Side-chain replacements in a minibinder against a cyanobacterial UspA domain

The starting design was a 64-residue minibinder with four strands followed by a helix. It sat with its sheet against strands, loops and helices of the target, a UspA domain-containing protein from Cyanobacteriota, possibly represented here by a single domain. All structures and binding changes described below came from computation, and none was checked by experiment.

Target sequence: MYTRILVALDRSPMSEQVFQQAIDVAKATNANIMLLHVLSPDEEGSPDISLMREEYYPGLSSEIAELHRQQWREFETQGIEMLRDRSEQATKAGVKAEFEQVFGTPSRVICDYARKWKADLIILGRRGHSGIKELFLGSVSNYVLHHAPASVLTIQSSGKDTQVSQKQQAEVLS

Starting design: EEYSLEYSEYGDYILVYLRYNDKPFWAFVYRDRDGELYLYDMDQGISDELYDRLKDFVEDYLDQ

The predicted pose of the binder on its target:
Amino acid sequence: MYTRILVALDRSPMSEQVFQQAIDVAKATNANIMLLHVLSPDEEGSPDISLMREEYYPGLSSEIAELHRQQWREFETQGIEMLRDRSEQATKAGVKAEFEQVFGTPSRVICDYARKWKADLIILGRRGHSGIKELFLGSVSNYVLHHAPASVLTIQSSGKDTQVSQKQQAEVLS
Amino acid sequence: EEYSLEYSEYGDYILVYLRYNDKPFWAFVYRDRDGELYLYDMDQGISDELYDRLKDFVEDYLDQ
């Protein structure tokens, strides 16, 4: 059915759920996975990219630029560590996994990478890392659904899972 | 149509300033180890057509 699954991850708590469900799908289909982290200034915890716009004009000191480069490298490294850890977990679960970190606009990178890597399924979170508690399709997933060269599976936020879990907990306690 | 392109290197990234039909656009550009080029549009909201044209201009410029 599926043989090449692209899994879009970031460093948000939602990515754990995305990853775990991707492993389950890969096991059920005997597929290989690619764990993709799209490094983006929009991601929570990223260095403040707006400083670079203001500092691009005359007067940017080499000292400030170097500090910003170092912060960005640290952010990159944290993402690579997450990917390596997830890849090891996949291997322990019997799933052949690769990983890659790419920089850019997440929606476009995901589609471009899926095309390059010839994915037949893309798995990503339904809602972005905006902190909004609404159950609507985020801009990244909406773009990917409209432009992807492959089938798309979106993983929903915990809103529905929270309600089911609360009911299950109440039944257990009764 | 009027184009101008300025850039500066920022580690493994390139900051690009493009003027197209009187509008400025800022982008970070990243080239991976396989030579594939990726962009982050700092100004948000550019069309897919403009994104592709910007990517092509930067690729051509960098590959000379």
């Amino acid at each position: 059915m599926y043989t090449r699954i692209l899994v879009a991850l970031d460093r948000s708590p939602m990515s754990e759920q995305v990853f775990q469900q991707a492993i389950d799908v890969a096991k059920a289909t005997n597929a290989n996975i690619m764990l993709l982290h799209v490094l983006s200034p929009d991601e929570e915890g990223s260095p403040d990219i707006s400083l670079m716009r203001e500092e691009y004009y005359p007067g940017l000191s080499s000292e400030i630029a170097e500090l910003h480069r170092q912060q960005w490298r640290e952010f990159e490294t944290q993402g690579i560590e997450m990917l390596r850890d997830r890849s090891e977990q996949a291997t322990k679960a019997g799933v052949k996994a690769e990983f890659e970190q790419v920089f850019g606009t997440p929606s476009r990178v995901i589609c471009d990478y899926a095309r390059k890597w010839k994915a037949d399924l893309i798995i990503l979170g339904r809602r972005g890392h905006s902190g909004i508690k609404e159950l609507f399709l985020g801009s990244v997933s909406n773009y990917v659904l409209h432009h992807a060269p492959a089938s798309v599976l979106t993983i929903q936020s915990s809103g529905k899972d929270t309600q089911v879990s609360q009911k299950q907990q109440a039944e257990v306690l009764s | 149509e009027e184009y101008s392109l300025e850039y500066s290197e920022y580690g493994d990234y390139i900051l690009v300033y493009l003027r197209y039909n009187d509008k400025p656009f800022w982008a970070f550009v990243y080239r991976d180890r396989d030579g594939e080029l990726y962009l982050y549009d700092m100004d948000q909201g550019i069309s897919d057509e403009l994104y592709d044209r910007l990517k092509d201009f930067v690729e051509d410029y960098l590959d000379q």

Aromatic side chains formed the middle of the modelled interface. The binder's Tyr13, Phe28, Tyr30 and Tyr40 gathered around the target's Phe103, while binder Tyr38 lay against target Val102 and Val109. The backbone of binder Leu39 hydrogen bonded to target Thr105. On one flank, the binder's Tyr10 and Trp26 reached the target's Met52, Arg53 and Tyr56. On the other, binder Asp32 and Asp34 paired with target Lys116, and the binder's helix faced target Arg108 and Asp112. Each mutant was made from the best design so far and compared with it.

Glu36Arg, in the binder's fourth strand, lowered predicted affinity. The glutamate had rested against the target's Lys116, and with arginine there the binder could no longer be placed with confidence. A positive side chain probably suited this spot poorly, since it would face a lysine and weaken the acidic patch around it.

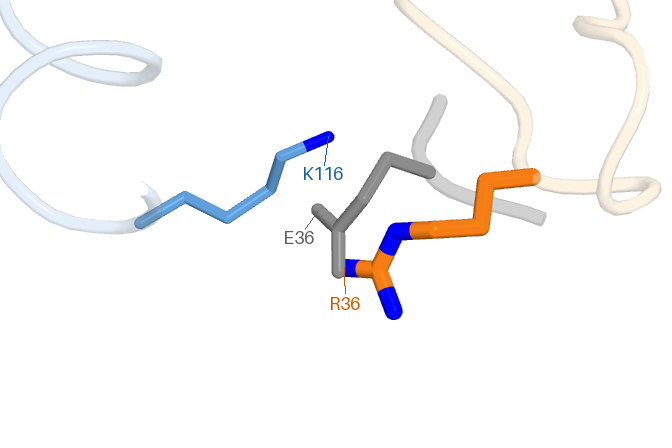
Glu36Arg beside target Lys116, with the old side chain in gray, the new one in orange and the target residue in blue. The close-ups each come from a single predicted structure, whose polar contacts are dashed; the discussion ignores those that don't recur across predictions.

The combination of Trp26Leu, Phe28Arg and Asp48Thr ranked lower. In the binder's third strand, Trp26 had covered target Arg53 and Tyr56, and Phe28 had touched Ile49, Met52 and Phe103. In its helix, Asp48 had formed a salt bridge with target Arg108 and hydrogen bonds with Tyr143 and His147. No reliable arrangement emerged for the mutant. Putting a charge among nonpolar groups and removing one from a salt bridge were both plausible costs, but their effects could not be separated.

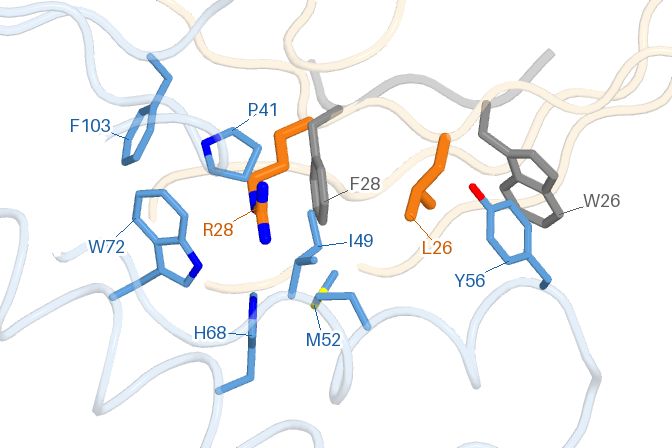
Phe28Arg and Trp26Leu among target Pro41, Ile49, Met52, Tyr56, His68, Trp72 and Phe103.

Tyr51Pro was predicted to destabilize the complex. The tyrosine had extended from the binder's helix to lie against target Arg108, and the mutant's position on the target was uncertain. Proline lacks both the aromatic face and the backbone amide hydrogen that a helix uses, so it may have disturbed the helix as well as the contact.

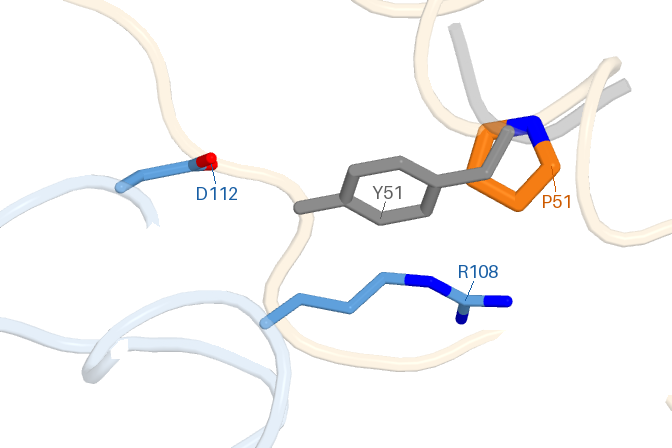
Tyr51Pro near target Arg108 and Asp112.

A mutant carrying Tyr13Phe, Tyr30Phe and Asp43Val scored below the starting design. Binder Tyr13, in the second strand, had hydrogen bonded to target Trp72 and Glu76 while touching Phe103. Tyr30, in the third strand, had leaned on target Val102 and Phe103, and the loop residue Asp43 had paired with target Arg53. The replacements kept both rings but removed hydroxyls and a charge, and the binding mode became ill defined. Lost polar contacts were a reasonable explanation, though no single replacement could be blamed.

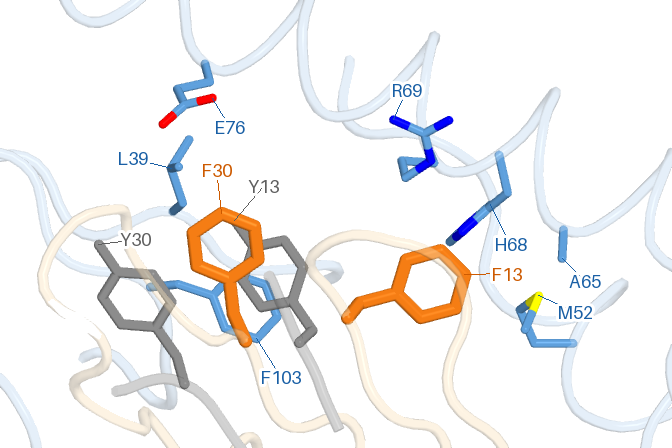
Tyr13Phe and Tyr30Phe with target Leu39, Met52, Ala65, His68, Arg69, Glu76 and Phe103.

With Glu6Lys, in the first strand, predicted affinity stayed about the same. Neither side chain made lasting contact with the target, which probably explained why the charge could be reversed. Elsewhere, binder Tyr10 gained contact with target Glu55 and binder Gln44 hydrogen bonded to target Asp42, without evident benefit. The starting design was retained.

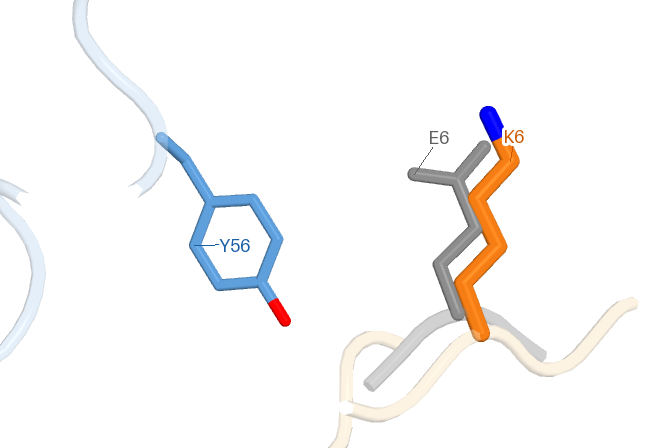
Glu6Lys and target Tyr56.

Phe28Trp was computed to be unfavorable. The binder's phenylalanine had fitted among target Ile49, Met52 and Phe103, whereas tryptophan left the complex without a dependable geometry. Both residues are aromatic, so the likely difficulty was the bulk or shape of the indole in this nonpolar space.

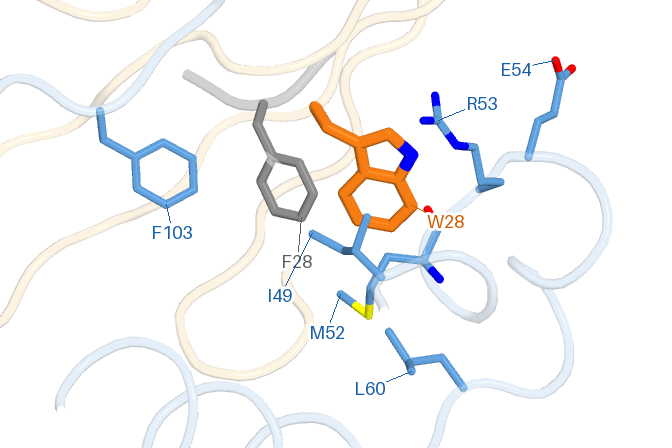
Phe28Trp among target Ile49, Met52, Arg53, Glu54, Leu60 and Phe103.

Predicted affinity fell with Asp32Trp, in the binder's third strand. The aspartate had formed a salt bridge with target Lys116, and the mutant could not be docked convincingly. Tryptophan can lie against a lysine, but here a large neutral ring apparently did not substitute for a small negative partner.

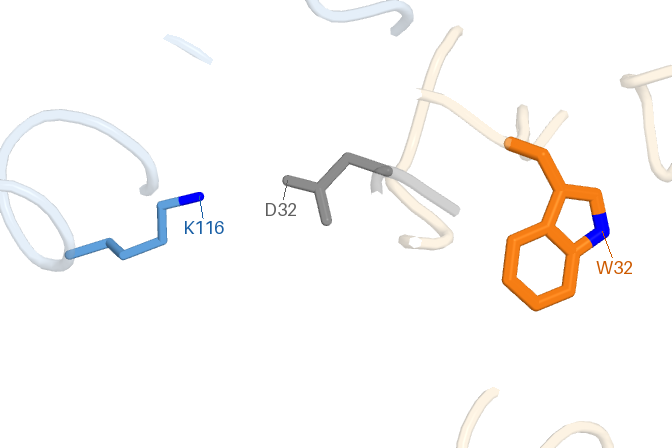
Asp32Trp beside target Lys116.

Asp48Leu, in the binder's helix, also ranked lower. Leucine could supply neither the salt bridge to target Arg108 nor the side-chain hydrogen bonds to Tyr143 and His147, and its binding geometry was unresolved. Made alone, this replacement suggested that the charged, polar patch needed a matching side chain, even though the aspartate had also packed against Tyr143.

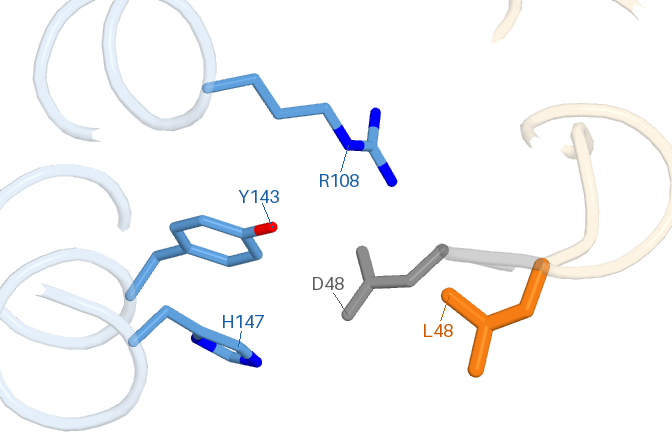
Asp48Leu facing target Arg108, Tyr143 and His147.

Together, Tyr10Leu, Leu15Tyr and Tyr17Arg raised predicted affinity. In the binder's first strand, Leu10 kept the contact with target Met52 that tyrosine had made. In the second, Leu15 had grazed Met52, and Tyr15 instead brushed target Arg53, while position 17 had no persistent contact before or after. Binder Trp26 also lost its contact with target Tyr56. These small shifts did not explain the gain or show which replacement produced it. All three were carried forward in the new best design so far.

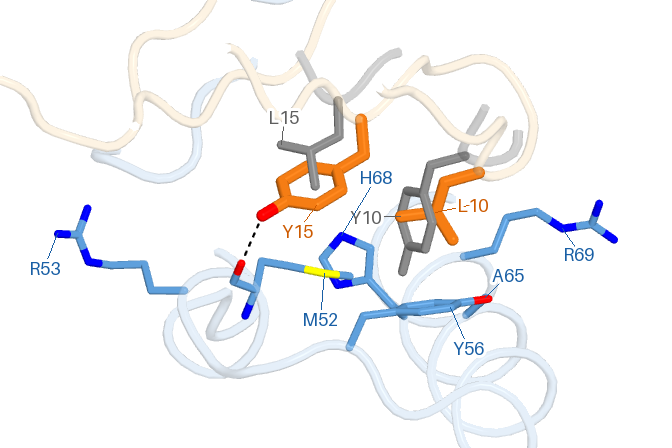
Tyr10Leu and Leu15Tyr near target Met52, Arg53, Tyr56, Ala65, His68 and Arg69.

Trp26Lys scored above that design and was kept. By this stage the binder's tryptophan made only a glancing contact with target Arg53, and the lysine made no stable contact at all. The gain therefore had no direct explanation at the interface. One possibility was that a soluble side chain suited the third strand better than a large ring left with little to cover.

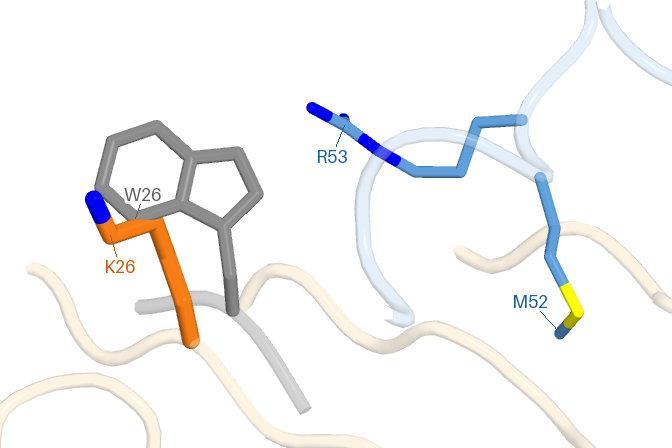
Trp26Lys near target Met52 and Arg53.

Asp41Pro, in the fourth strand, was predicted to stabilize the complex and joined the best design so far. Old and new residues alike only skimmed target Thr105. Further away, binder Asp48 gained a backbone hydrogen bond with target Arg108 and lost its hydrogen bond to Tyr143. Proline restricts the backbone and may have held this segment in a useful shape, although the contacts did not establish that.

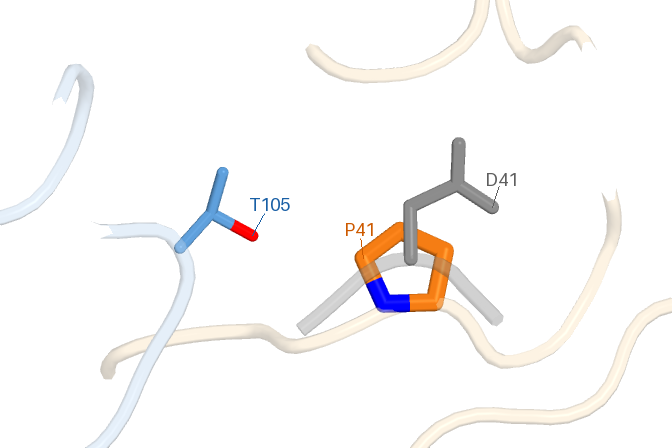
Asp41Pro beside target Thr105.

Predicted affinity fell sharply with Arg33Lys, in a binder loop. In the best design so far, Arg33 formed a salt bridge with target Glu100, and the lysine formed it too. The contacts thus did not account for so large a loss. Arginine's longer reach and broader hydrogen-bonding group might have mattered, and keeping the charge was evidently not enough.

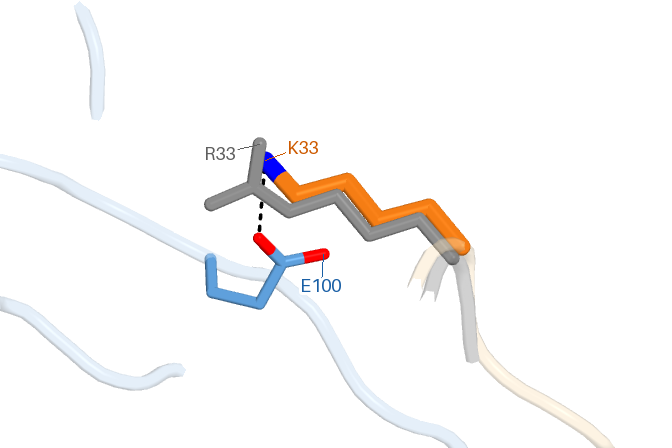
Arg33Lys facing target Glu100.

Lys55Glu, in the binder's helix, was computed to be unfavorable. The lysine's salt bridge with target Asp112 gave way to two negative groups lying close together, making repulsion the likely cause. Binder Tyr51 gained a hydrogen bond to target Thr105, but binder Leu39 lost its backbone-to-backbone bond with that same residue, suggesting that the disturbance spread beyond the helix.

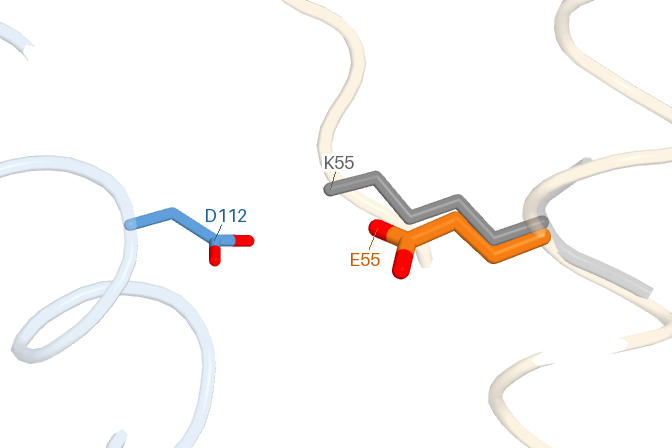
Lys55Glu facing target Asp112.

Leu39Thr ranked far below the best design so far. This fourth-strand residue had engaged target Thr105 through its backbone, and with threonine no trustworthy complex was obtained. Threonine has the same backbone groups, so the effect was presumably indirect. A short, polar side chain branched near the main chain may have supported this part of the binder less well.

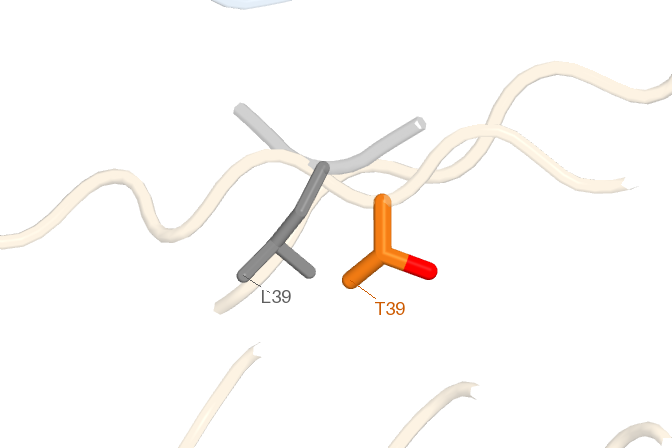
Leu39Thr in the binder, with no target residue close enough to be drawn.

Leu39Met raised predicted affinity and was carried forward. Methionine preserved the backbone hydrogen bonding to target Thr105 and added no new target contact, so the interface did not reveal the source of the gain. Taken with the threonine result, it suggested that a longer nonpolar side chain helped to position the strand, perhaps by packing within the binder.

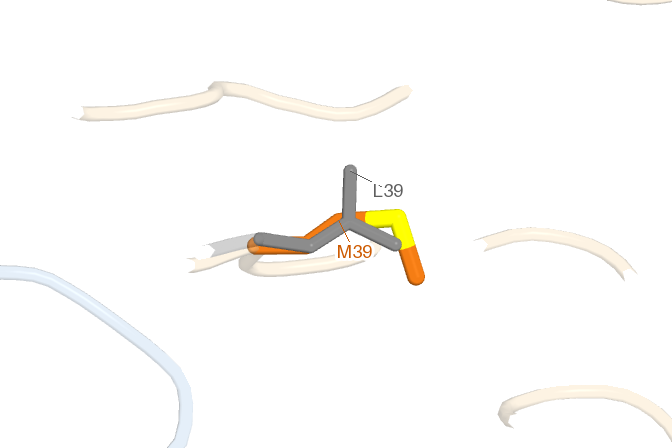
Leu39Met in the binder, with no target residue near enough to show.

Phe28Met ranked about level with the best design so far. The binder's phenylalanine now touched target Ile49, Ser50, Arg53 and Phe103, of which methionine kept Ile49 and Phe103. Meanwhile binder Ser8 gained a hydrogen bond to target Arg53, and binder Leu10 and Tyr15 gained contact with target Arg69 and Met52, respectively, possibly compensating. Together with the earlier tryptophan mutant, this pointed to moderate size and nonpolar character mattering more than aromaticity. Phe28 was retained.

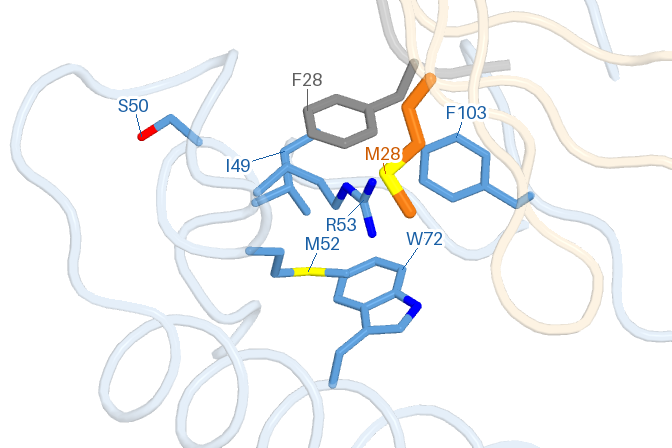
Phe28Met among target Ile49, Ser50, Met52, Arg53, Trp72 and Phe103.

Arg19Ile, in the second strand, left predicted affinity essentially unchanged. Neither side chain engaged the target consistently, which probably allowed a charged residue to be exchanged for a nonpolar one at little cost. The replacement was not kept.

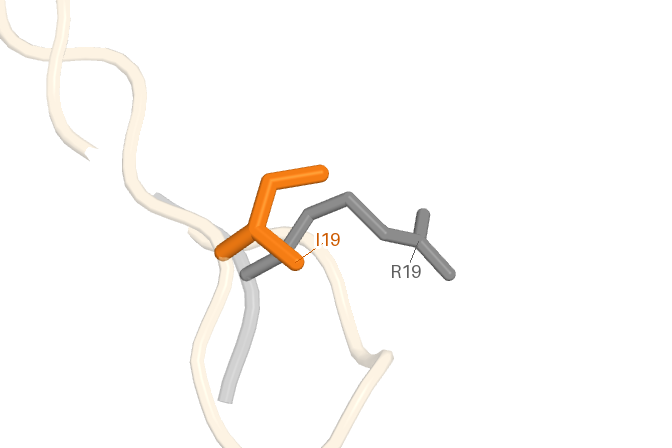
Arg19Ile in the binder, with no target residue within drawing range.

Val29Ser, Tyr30Ala and Met42Leu together were predicted to destabilize the complex greatly. In the binder's third strand, Val29 had no regular target contact, while Tyr30 covered target Val102 and Phe103. The loop residue Met42 lightly touched target Ile49 and Ser50. The mutant had no well-defined placement. Removing the Tyr30 ring was the most obvious loss at the interface, but serine could also have weakened the binder's own sheet, and none of the replacements was tested alone.

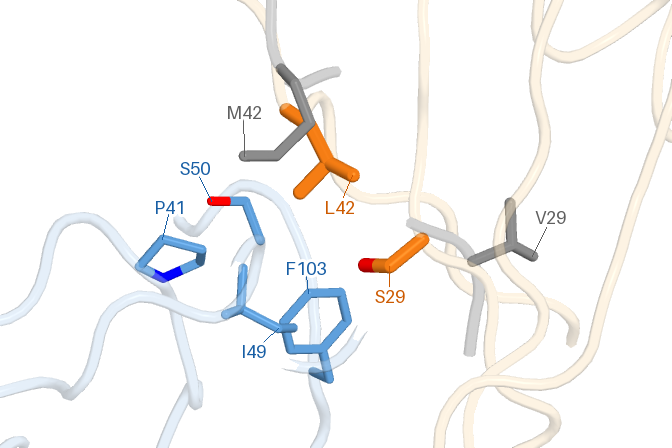
Met42Leu and Val29Ser with target Pro41, Ile49, Ser50 and Phe103.

Tyr51Ile scored far below the best design so far. The binder's tyrosine had lain against target Arg108, and with isoleucine the docking became unreliable. Since both proline and isoleucine had fared poorly, helix disruption by proline was unlikely to be the whole explanation at this position. Both lacked the flat, polarizable ring that can rest along an arginine, as well as the hydroxyl.

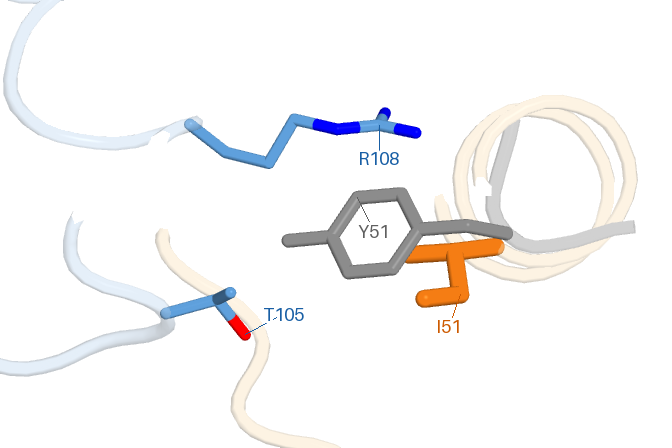
Tyr51Ile near target Thr105 and Arg108.

The best design overall carried Tyr10Leu, Leu15Tyr, Tyr17Arg, Trp26Lys, Leu39Met and Asp41Pro. Its predicted affinity was far above that of the starting design, and its interface was modelled with confidence. The central aromatic residues were all unchanged, and the gains had come from positions at the margins or with little side-chain contact with the target.

Final design: EEYSLEYSELGDYIYVRLRYNDKPFKAFVYRDRDGELYMYPMDQGISDELYDRLKDFVEDYLDQ

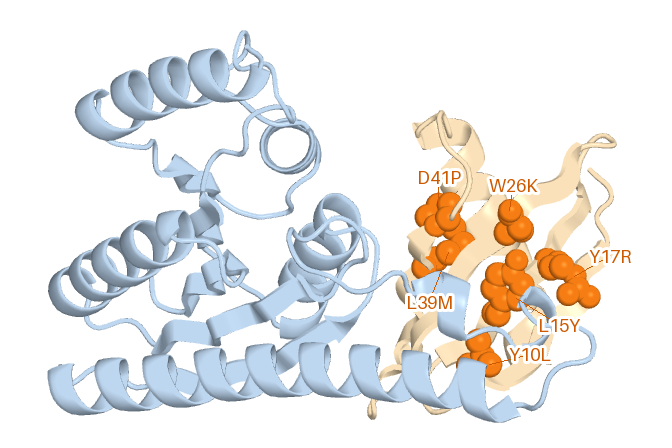
The whole final complex, with the target in pale blue, the binder in pale orange and the side chains that differ from the start as orange spheres.

Against this target, the predictions favored a largely aromatic surface around its Val102 and Phe103, supplied by binder Tyr13, Phe28, Tyr30, Tyr38 and Tyr40. Tyr13 also hydrogen bonded to target Trp72 and Glu76, and Tyr40 to target Asp42. The case for these tyrosines rested on their modelled contacts, since none was replaced alone. Binder position 28 suited phenylalanine or methionine, but not the bulkier tryptophan. Backbone hydrogen bonding to target Thr105 was best supported by methionine at binder position 39, followed by leucine, with threonine to be avoided. Proline was favored at position 41 and lysine over tryptophan at position 26, while positions 6 and 19 tolerated the changes tried.

Around that center, the predictions favored matched charges. Target Lys116 was met by binder Asp32 and Asp34, with glutamate preferred to arginine at position 36. Target Glu100 called for arginine rather than lysine at binder position 33, and target Asp112 for lysine at position 55. Target Arg108 was held by binder Asp48 and Asp52, with the ring of Tyr51 alongside. The changes to avoid, by these predictions, were putting like charges together, exchanging the aspartates at binder positions 32 and 48 for hydrophobic residues, and removing the ring at position 51.